Substitutions in a minibinder for a plant O-methyltransferase dimerisation domain-containing protein

The target was a plant O-methyltransferase dimerisation domain-containing protein from Pentapetalae, possibly just one domain of it.

Target sequence: MDATGETQMTPTQVSDEEASLFAMQLASASVLPMVLKATIELDLLEIMAKAGPGAFVSPADLASQLPTKNPDAPVMLDRMLRLLASYSILTYSLRTLQDGKVERLYGLGPVCKFLTTNEDGVSIASLCLMNLDKS

Starting binder sequence: SSREKTIIQLIALKKIHIRFLKIVESMESKVKEDSEEDKEKKEELKYQKQILKSQILLLESAISLL

Co-folded model of the target and the binder:
């Protein structure tokens, strides 16, 4: 088939199915920044920083430091932190428990020094929060 | 407050994902299983459905903790 004058140049030939998949990709792109925004607003990165350089913290330990009384908070935190670890914003370590169950412990990744408050009182976190608030 | 705005945005994003989940479920129900191409399409839709469900649960977790 000739590359010139291909039917793919007409907008009316893009299916609703293709358009909906693209719209789903656009919506999905907002999940990471919104979860990061929530993580910052919960002070989780600052809590993890206070645990010390190179420290790994369990979701249960983090949950105990939040005002929430929801017994599912450790599971909810694990979902959020696992997303951030999949993008290398956080790191994680695995710990095998007595019964053979494995738990994830989370630590700060290299980018987090730009997401926490520094000596200047300015961080990328402040800029990230302002941009998402305008949308 | 900043948290209140984040919660509103998360709720809106969750609602959008729920709408797309319904669309994907509708598309999945219409796929015939007559060819290898149909089977591949159904598997792709199942994968997209799993992603949407996981993202909805994640958004709800963030909302619940804020």
């Amino acid at each position: 088939m000739d590359a010139t004058g291909e039917t793919q140049m007409t907008p009316t030939q893009v299916s609703d199915e293709e358009a909906s998949l693209f719209a789903m990709q656009l919506a999905s792109a907002s999940v990471l920044p919104m979860v990061l925004k929530a993580t910052i607003e919960l002070d989780l990165l600052e809590i993890m920083a206070k645990a010390g350089p190179g420290a790994f913290v369990s979701p249960a330990d983090l949950a105990s430091q939040l005002p929430t009384k929801n017994p599912d908070a450790p599971v909810m935190l694990d979902r959020m932190l696992r997303l951030l670890a999949s993008y290398s914003i956080l790191t994680y370590s695995l710990r095998t428990l007595q019964d053979g169950k494995v738990e994830r412990l989370y630590g700060l990744g290299p980018v987090c020094k730009f997401l926490t408050t520094n000596e200047d009182g300015v961080s990328i976190a402040s800029l990230c929060l302002m941009n998402l608030d305008k949308s | 407050s900043s948290r209140e705005k984040t919660i509103i945005q998360l709720i809106a994003l969750k609602k959008i994902h729920i709408r797309f989940l319904k669309i994907v479920e509708s598309m999945e129900s219409k796929v015939k299983e007559d060819s290898e191409e149909d089977k591949e399409k159904k598997e792709e839709l199942k994968y997209q459905k799993q992603i949407l469900k996981s993202q909805i649960l994640l958004l709800e977790s963030a909302i619940s903790l804020l």

Nothing was measured in a laboratory: every structure and every outcome below came from a prediction model.

Step 1 made the substitutions L10Y and S61V in the starting design, for a large predicted loss. In the binder's first helix, Leu10 had rested on the target's Met34. In its second, Ser61 had touched target Met76 and hydrogen-bonded to Arg79. Tyrosine adds bulk and valine cannot form that bond, but the model found no reliable placement for this variant, so the cause stayed uncertain.

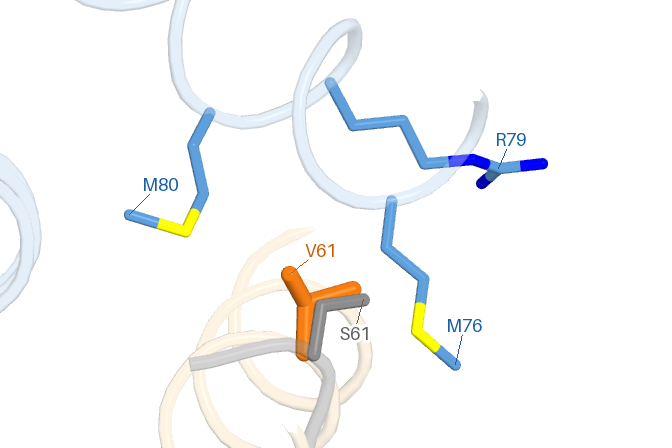
S61V beside target Met76, Arg79 and Met80, with the old side chain in gray, the new one in orange and target residues in blue. Here and below, any dashes link polar atoms that lie close in one sampled model; the description keeps to bonds found in a majority of the models.

Step 2 tried I16L and L66M, and predicted affinity stayed about level. In the first helix, Leu16 settled against target Ala27, which isoleucine had only grazed. At the binder's tail, Met66 covered target Ala38 and Leu42 as leucine had. Both swaps preserved hydrophobic character, although some contacts faded elsewhere. Neither was kept.

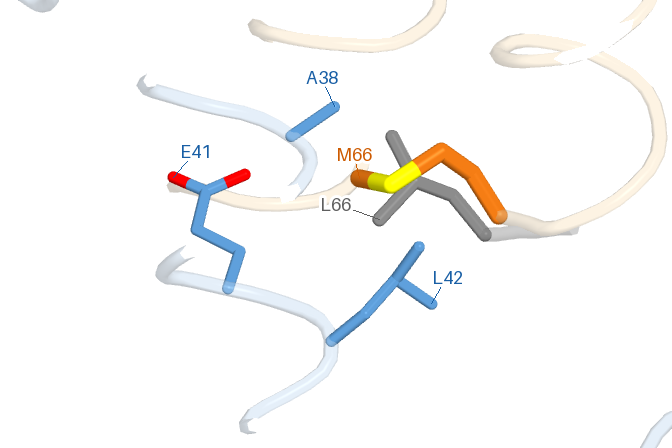
L66M with target Ala38, Glu41 and Leu42.

Step 3 combined L65V and L66I, and the binder became less likely to bind, by the model. Leu65, at the end of the second helix, had nestled among target Leu42, Ala73, Met76 and Leu77. The shorter valine traded Leu42 for Met80, while Ile66 retained the contacts of Leu66. Side chains that branch close to the backbone may fit this hydrophobic patch less well.

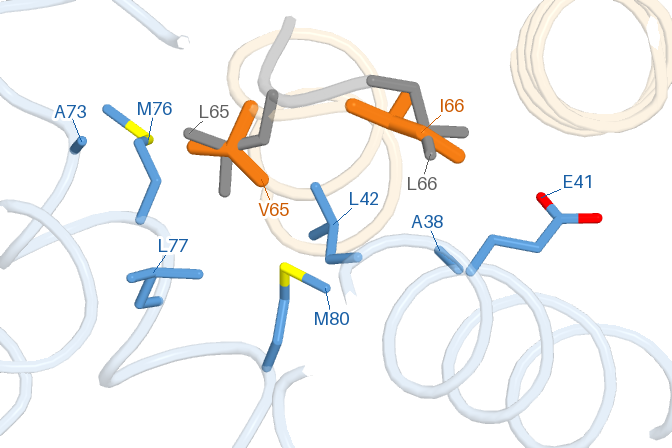
L65V and L66I among target Ala38, Leu42, Ala73, Met76, Leu77 and Met80.

With R3Y and A62W in step 4, predicted affinity decreased sharply. Arg3, near the start of the first helix, had leaned on target Glu41 and hydrogen-bonded to its backbone. Ala62, in the second helix, had sat against target Met80. No dependable complex emerged. Tryptophan could have been too large for alanine's place, though the loss of arginine may also have mattered.

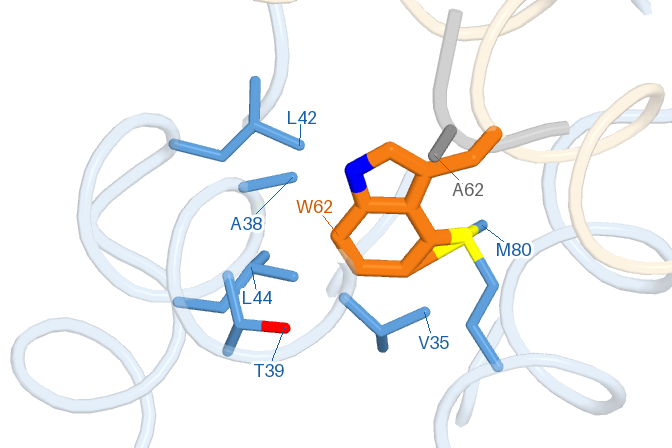
A62W with target Val35, Ala38, Leu42 and Met80.

Step 5 introduced V24L and L57Y with no clear predicted change. Leu24, in the binder's first helix, still met target Met24, and Tyr57, in the second, still lay along target Arg79. Both sites apparently had room for a larger side chain. The starting design remained the running best.

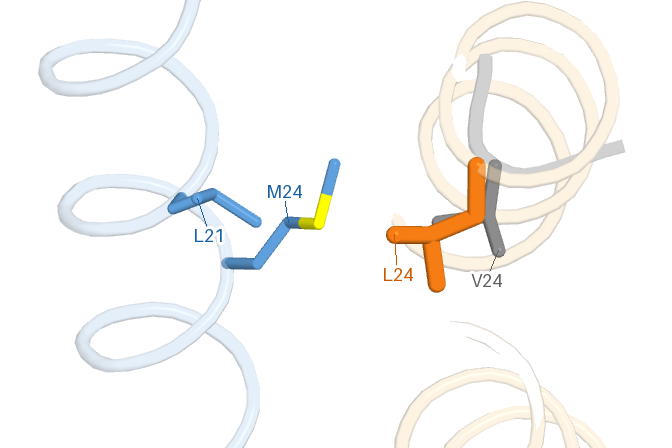
V24L near target Leu21 and Met24.

Step 6, L52V and S64N in the second helix, left the binder about as likely to bind, by the model. Val52 brushed target Met24, whereas leucine had made no lasting contact. Asn64 preserved serine's contact with target Met76 and added a hydrogen bond to Asn70. A bond that competes with water often adds little, which may have been the case here. The pair was dropped.

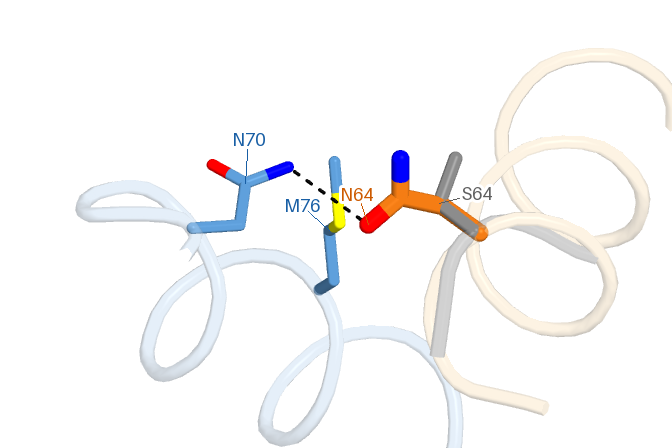
S64N with target Asn70 and Met76.

Step 7 paired L58V with S61E and gave a predicted loss. In the second helix, Val58 touched the same target residues as leucine: Val35, Arg79, Met80 and Leu83. Glu61 stayed on target Met76 and replaced serine's hydrogen bond to Arg79 with a salt bridge. These contacts looked favorable and did not explain the loss.

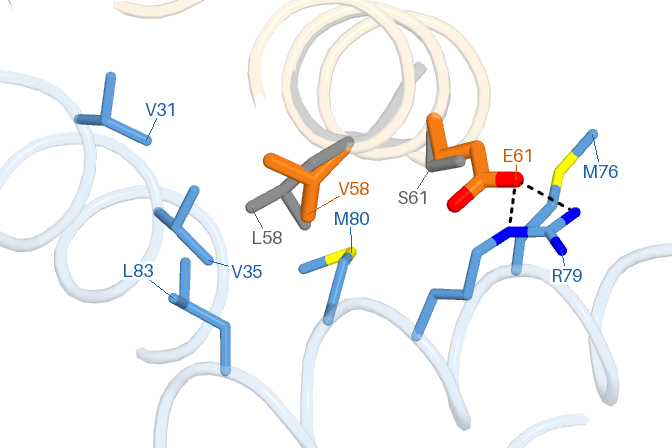
L58V and S61E with target Val35, Met76, Arg79, Met80 and Leu83.

Step 8 brought T6R and A62I, and the predicted loss was large. In the first helix, Thr6 had touched target Lys37 and hydrogen-bonded to Glu41. Arg6 formed a salt bridge with Glu41 but put its positive charge close to Lys37, and binder Ser2 and Arg3 let go of Glu41. Ile62 reached target Val35 as well as Met80. Charge repulsion, crowding at position 62, or both could have been responsible.

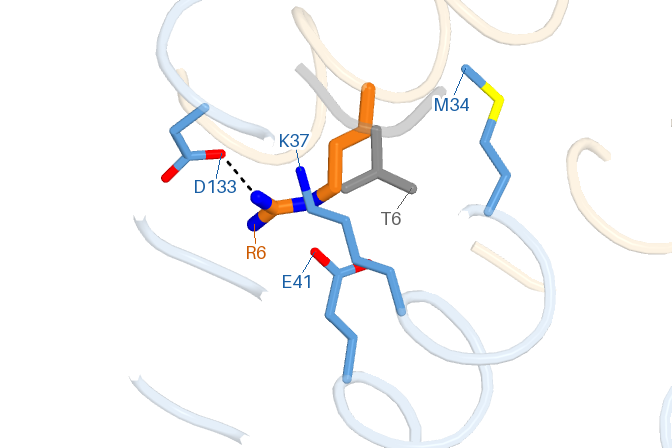
T6R near target Met34, Lys37, Glu41 and Asp133.

In step 9, L10Q, L57I and L65G made the binder far less likely to bind, by the model. Its position on the target could not be predicted with confidence. Glutamine put a polar group where Leu10 had covered target Met34, and isoleucine reshaped the side chain that had met Arg79. Glycine removed the side chain lying against target Leu42, Ala73, Met76 and Leu77, and it also tends to destabilize helices. Lost hydrophobic packing was a plausible cause.

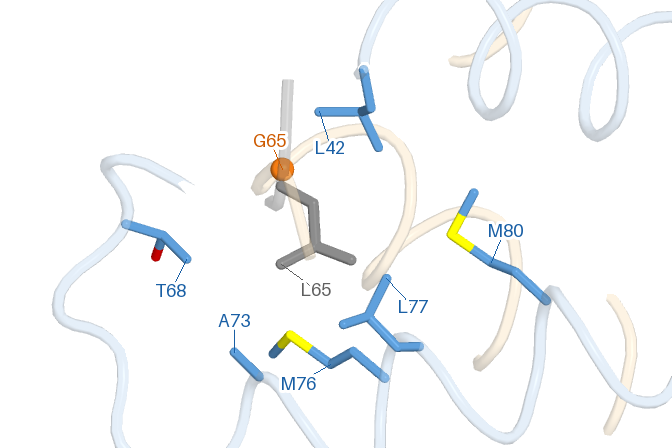
L65G, with the variant overlaid on the earlier design's pose, near target Leu42, Ala73, Met76 and Leu77.

Step 10 tested R3M and L65K, and predicted affinity fell steeply. Again the model gave no trustworthy arrangement. Methionine lacks the polar tip that arginine had offered near target Glu41, and lysine brought a charge to the hydrophobic patch around target Leu77. Every variant that replaced binder Leu65 fared worse, suggesting that leucine suited this site, although it was never changed alone.

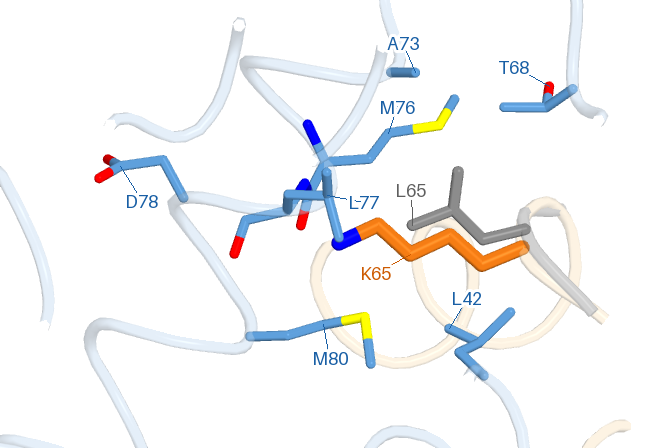
L65K, superimposed on the earlier design's pose, near target Leu42, Ala73, Met76, Leu77 and Asp78.

Step 11 made L52E and Q55M in the second helix, and the prediction hardly moved. Glu52 gained a contact with target Met24. Met55 gave up glutamine's hydrogen bond to target Ser28 and rested on Val31, so a hydrophobic contact may have compensated for a polar one. The starting design was still the running best.

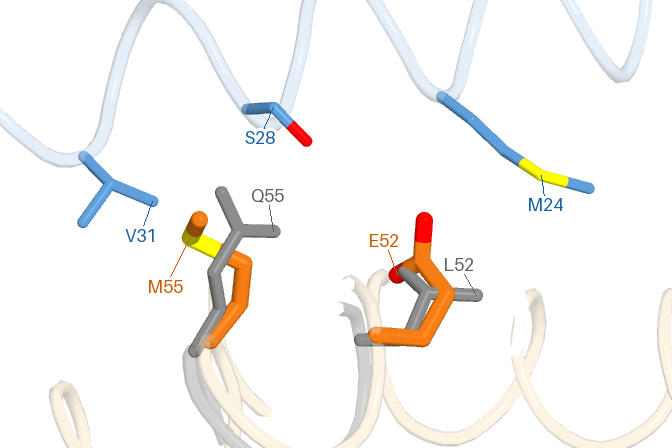
Q55M and L52E with target Met24, Ser28 and Val31.

Step 12 joined K30R to L58V and produced a predicted gain. Neither lysine nor arginine at position 30, late in the first helix, held a stable target contact. Val58 kept leucine's contacts with target Val35, Arg79, Met80 and Leu83, so the contacts did not account for the gain. Since L58V had also appeared in step 7, that earlier loss may have come from Glu61. This variant became the running best, carrying both substitutions forward.

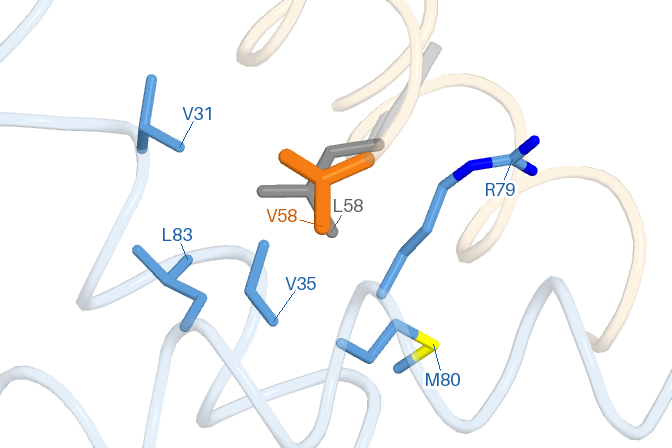
L58V among target Val31, Val35, Arg79, Met80 and Leu83.

Step 13 added K41F, S61D and A62S, all in the second helix, and predicted affinity decreased. Phe41 lost the salt bridge that binder Lys41 had made with target Glu17 and found no replacement. Asp61 formed a salt bridge with target Arg79, while binder Val58 slipped away from that residue. Ser62 placed a hydroxyl against the nonpolar target Met80. The broken charge pair and the added polarity were both possible costs.

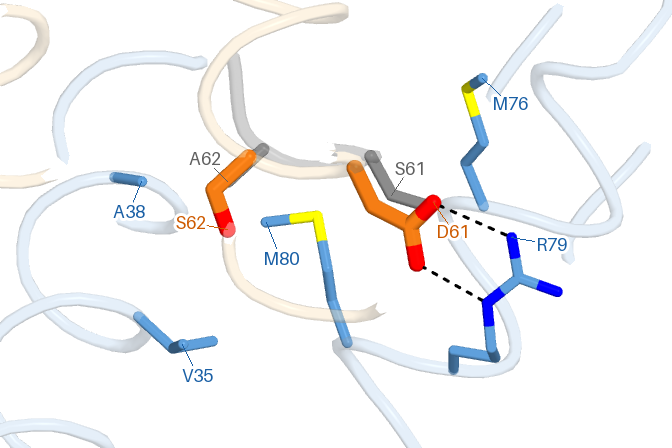
S61D and A62S with target Val35, Ala38, Met76, Arg79 and Met80.

Step 14 changed the first helix with R3Q, L13F and I23L, giving a predicted loss. Leu13 had fitted among target Ala27, Ser30, Val31 and Met34, but phenylalanine held only Ser30. Gln3 preserved the hydrogen bond to the backbone of target Glu41 while losing arginine's packing there, and Leu23 lay against target Met24. The rigid ring at position 13 seemed a poor match for leucine's site, though its effect was not isolated.

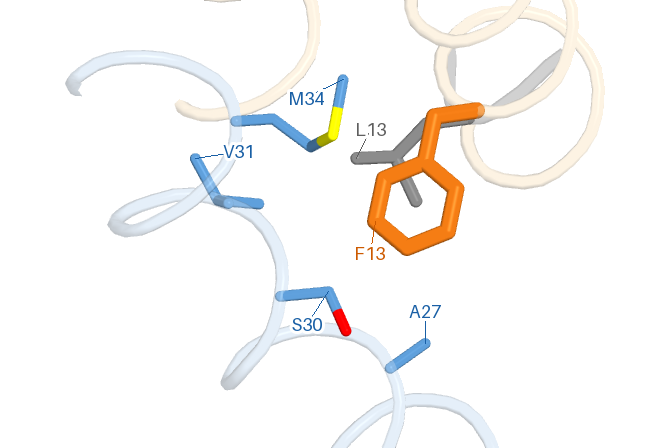
L13F with target Ala27, Ser30, Val31 and Met34.

After L13E, V58L and A62M in step 15, the binder was less likely to bind, by the model. Glu13 touched only target Met34, as might be expected of a charge on a largely nonpolar surface. The restored Leu58 met target Val35, Arg79 and Met80 but missed Leu83. Met62 extended beyond Met80 to target Val35 and Ala38, yet this wider reach did not yield a gain for the combination.

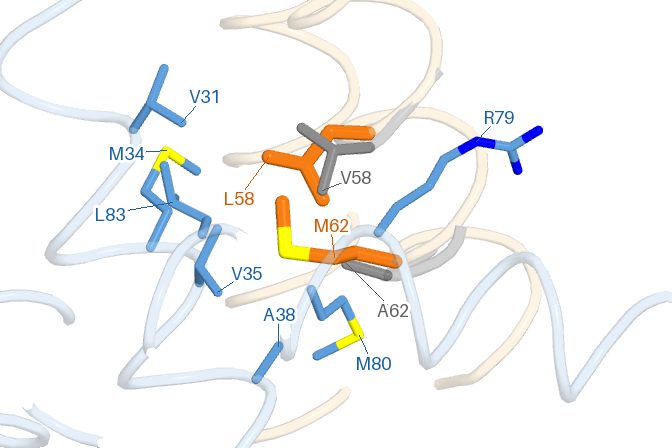
V58L and A62M with target Val35, Ala38, Arg79, Met80 and Leu83.

Step 16 combined L13F, I16Y and A62M, and a large predicted loss followed. Phe13 touched target Ser30 and Met34 but lost Ala27 and Val31, and Tyr16 lacked even isoleucine's faint contact with Ala27. Met62 again reached target Val35 and Ala38, while binder Val58 came away from Val35 and Met80. The larger side chains may have held the helices away from the target surface.

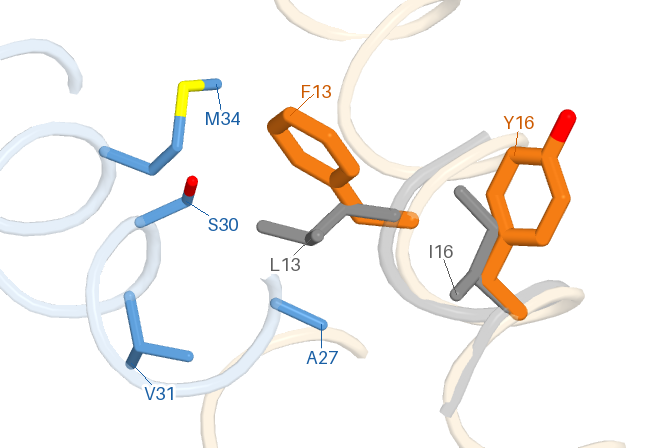
L13F and I16Y near target Ala27, Ser30, Val31 and Met34.

With I51L, Q55N and S64V in step 17, predicted affinity increased. All lay in the second helix. Leu51 lightly touched target Ser28, where isoleucine had had no lasting contact. The shorter Asn55 retained both the hydrogen bond to Ser28 and the contact with target Val31 that glutamine made in the running best. Val64 gave target Met76 a more hydrophobic partner than serine, and binder Lys32, in the connecting loop, came to rest on target Thr7. A snugger fit was plausible, but no single substitution could be credited. All three entered the new running best.

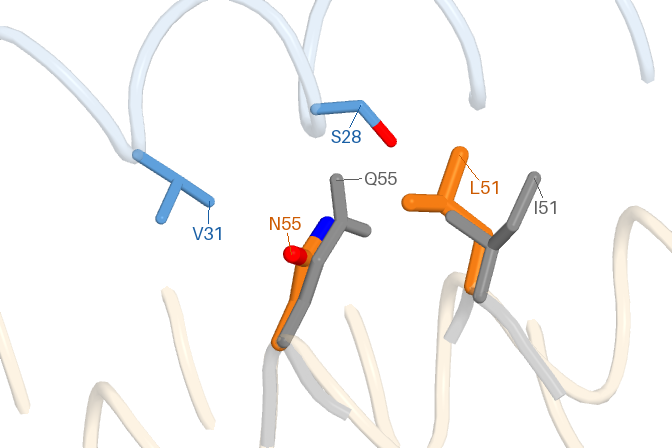
Q55N and I51L with target Ser28 and Val31.

Step 18 tried K32D and S61D, leaving predicted affinity roughly unchanged. Asp32 lost lysine's hydrogen bond and packing with target Thr7. Asp61 formed a salt bridge with target Arg79 and touched Met76 and Met80, while binder Val58 again lost Arg79. The effects may have cancelled, or both may have been small. Either way, aspartate at position 61 could be tolerated, hinting that the loss in step 13 owed more to the other substitutions. Neither change was kept.

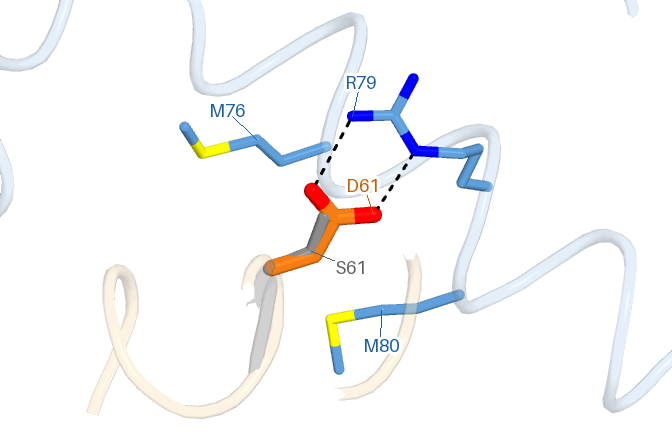
S61D with target Met76, Arg79 and Met80.

The best design overall came from step 17. It carried K30R, I51L, Q55N, L58V and S64V, had a confidently predicted interface, and was more likely to bind than the start, by the model.

Final binder sequence: SSREKTIIQLIALKKIHIRFLKIVESMESRVKEDSEEDKEKKEELKYQKQLLKSNILVLESAIVLL

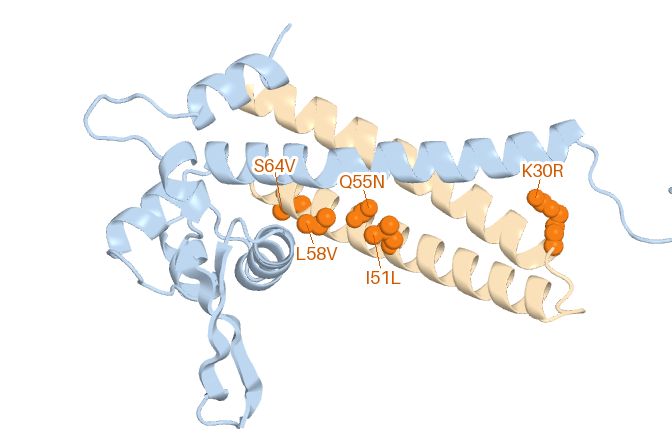
The whole final complex, with the target in pale blue, the binder in pale orange and the side chains that differ from the start as orange spheres.

The predictions favored two helices presenting well-fitted hydrophobic side chains, although every step changed several residues, so preferences at single positions remained inferences. On the binder's first helix, that meant Leu10 on target Met34, Leu13 among Ala27, Ser30, Val31 and Met34, and Phe20, Ile23 and Val24 around target Met24. On the second helix and tail, it meant valine at 58 and a small alanine at 62 against target Met80, valine at 64 and leucine at 65 against Met76, and a hydrophobic residue at 66 over Ala38 and Leu42.

Polar contacts framed this surface in the favored design. Binder Ser2, Arg3 and Thr6 hydrogen-bonded to target Glu41, Gln9 to Lys37, Asn55 to Ser28 and Ser61 to Arg79. Binder Lys41 formed a salt bridge with target Glu17, as did Arg30 in the final model.

The predictions argued against bulk at binder position 62, a ring or charge at 13, a shortened or charged residue at 65, replacing Leu10 with tyrosine or glutamine, and a positive charge beside target Lys37. No variant with a new salt bridge to target Arg79 brought a predicted gain. Both predicted gains came from modest substitutions that preserved the main hydrophobic contacts.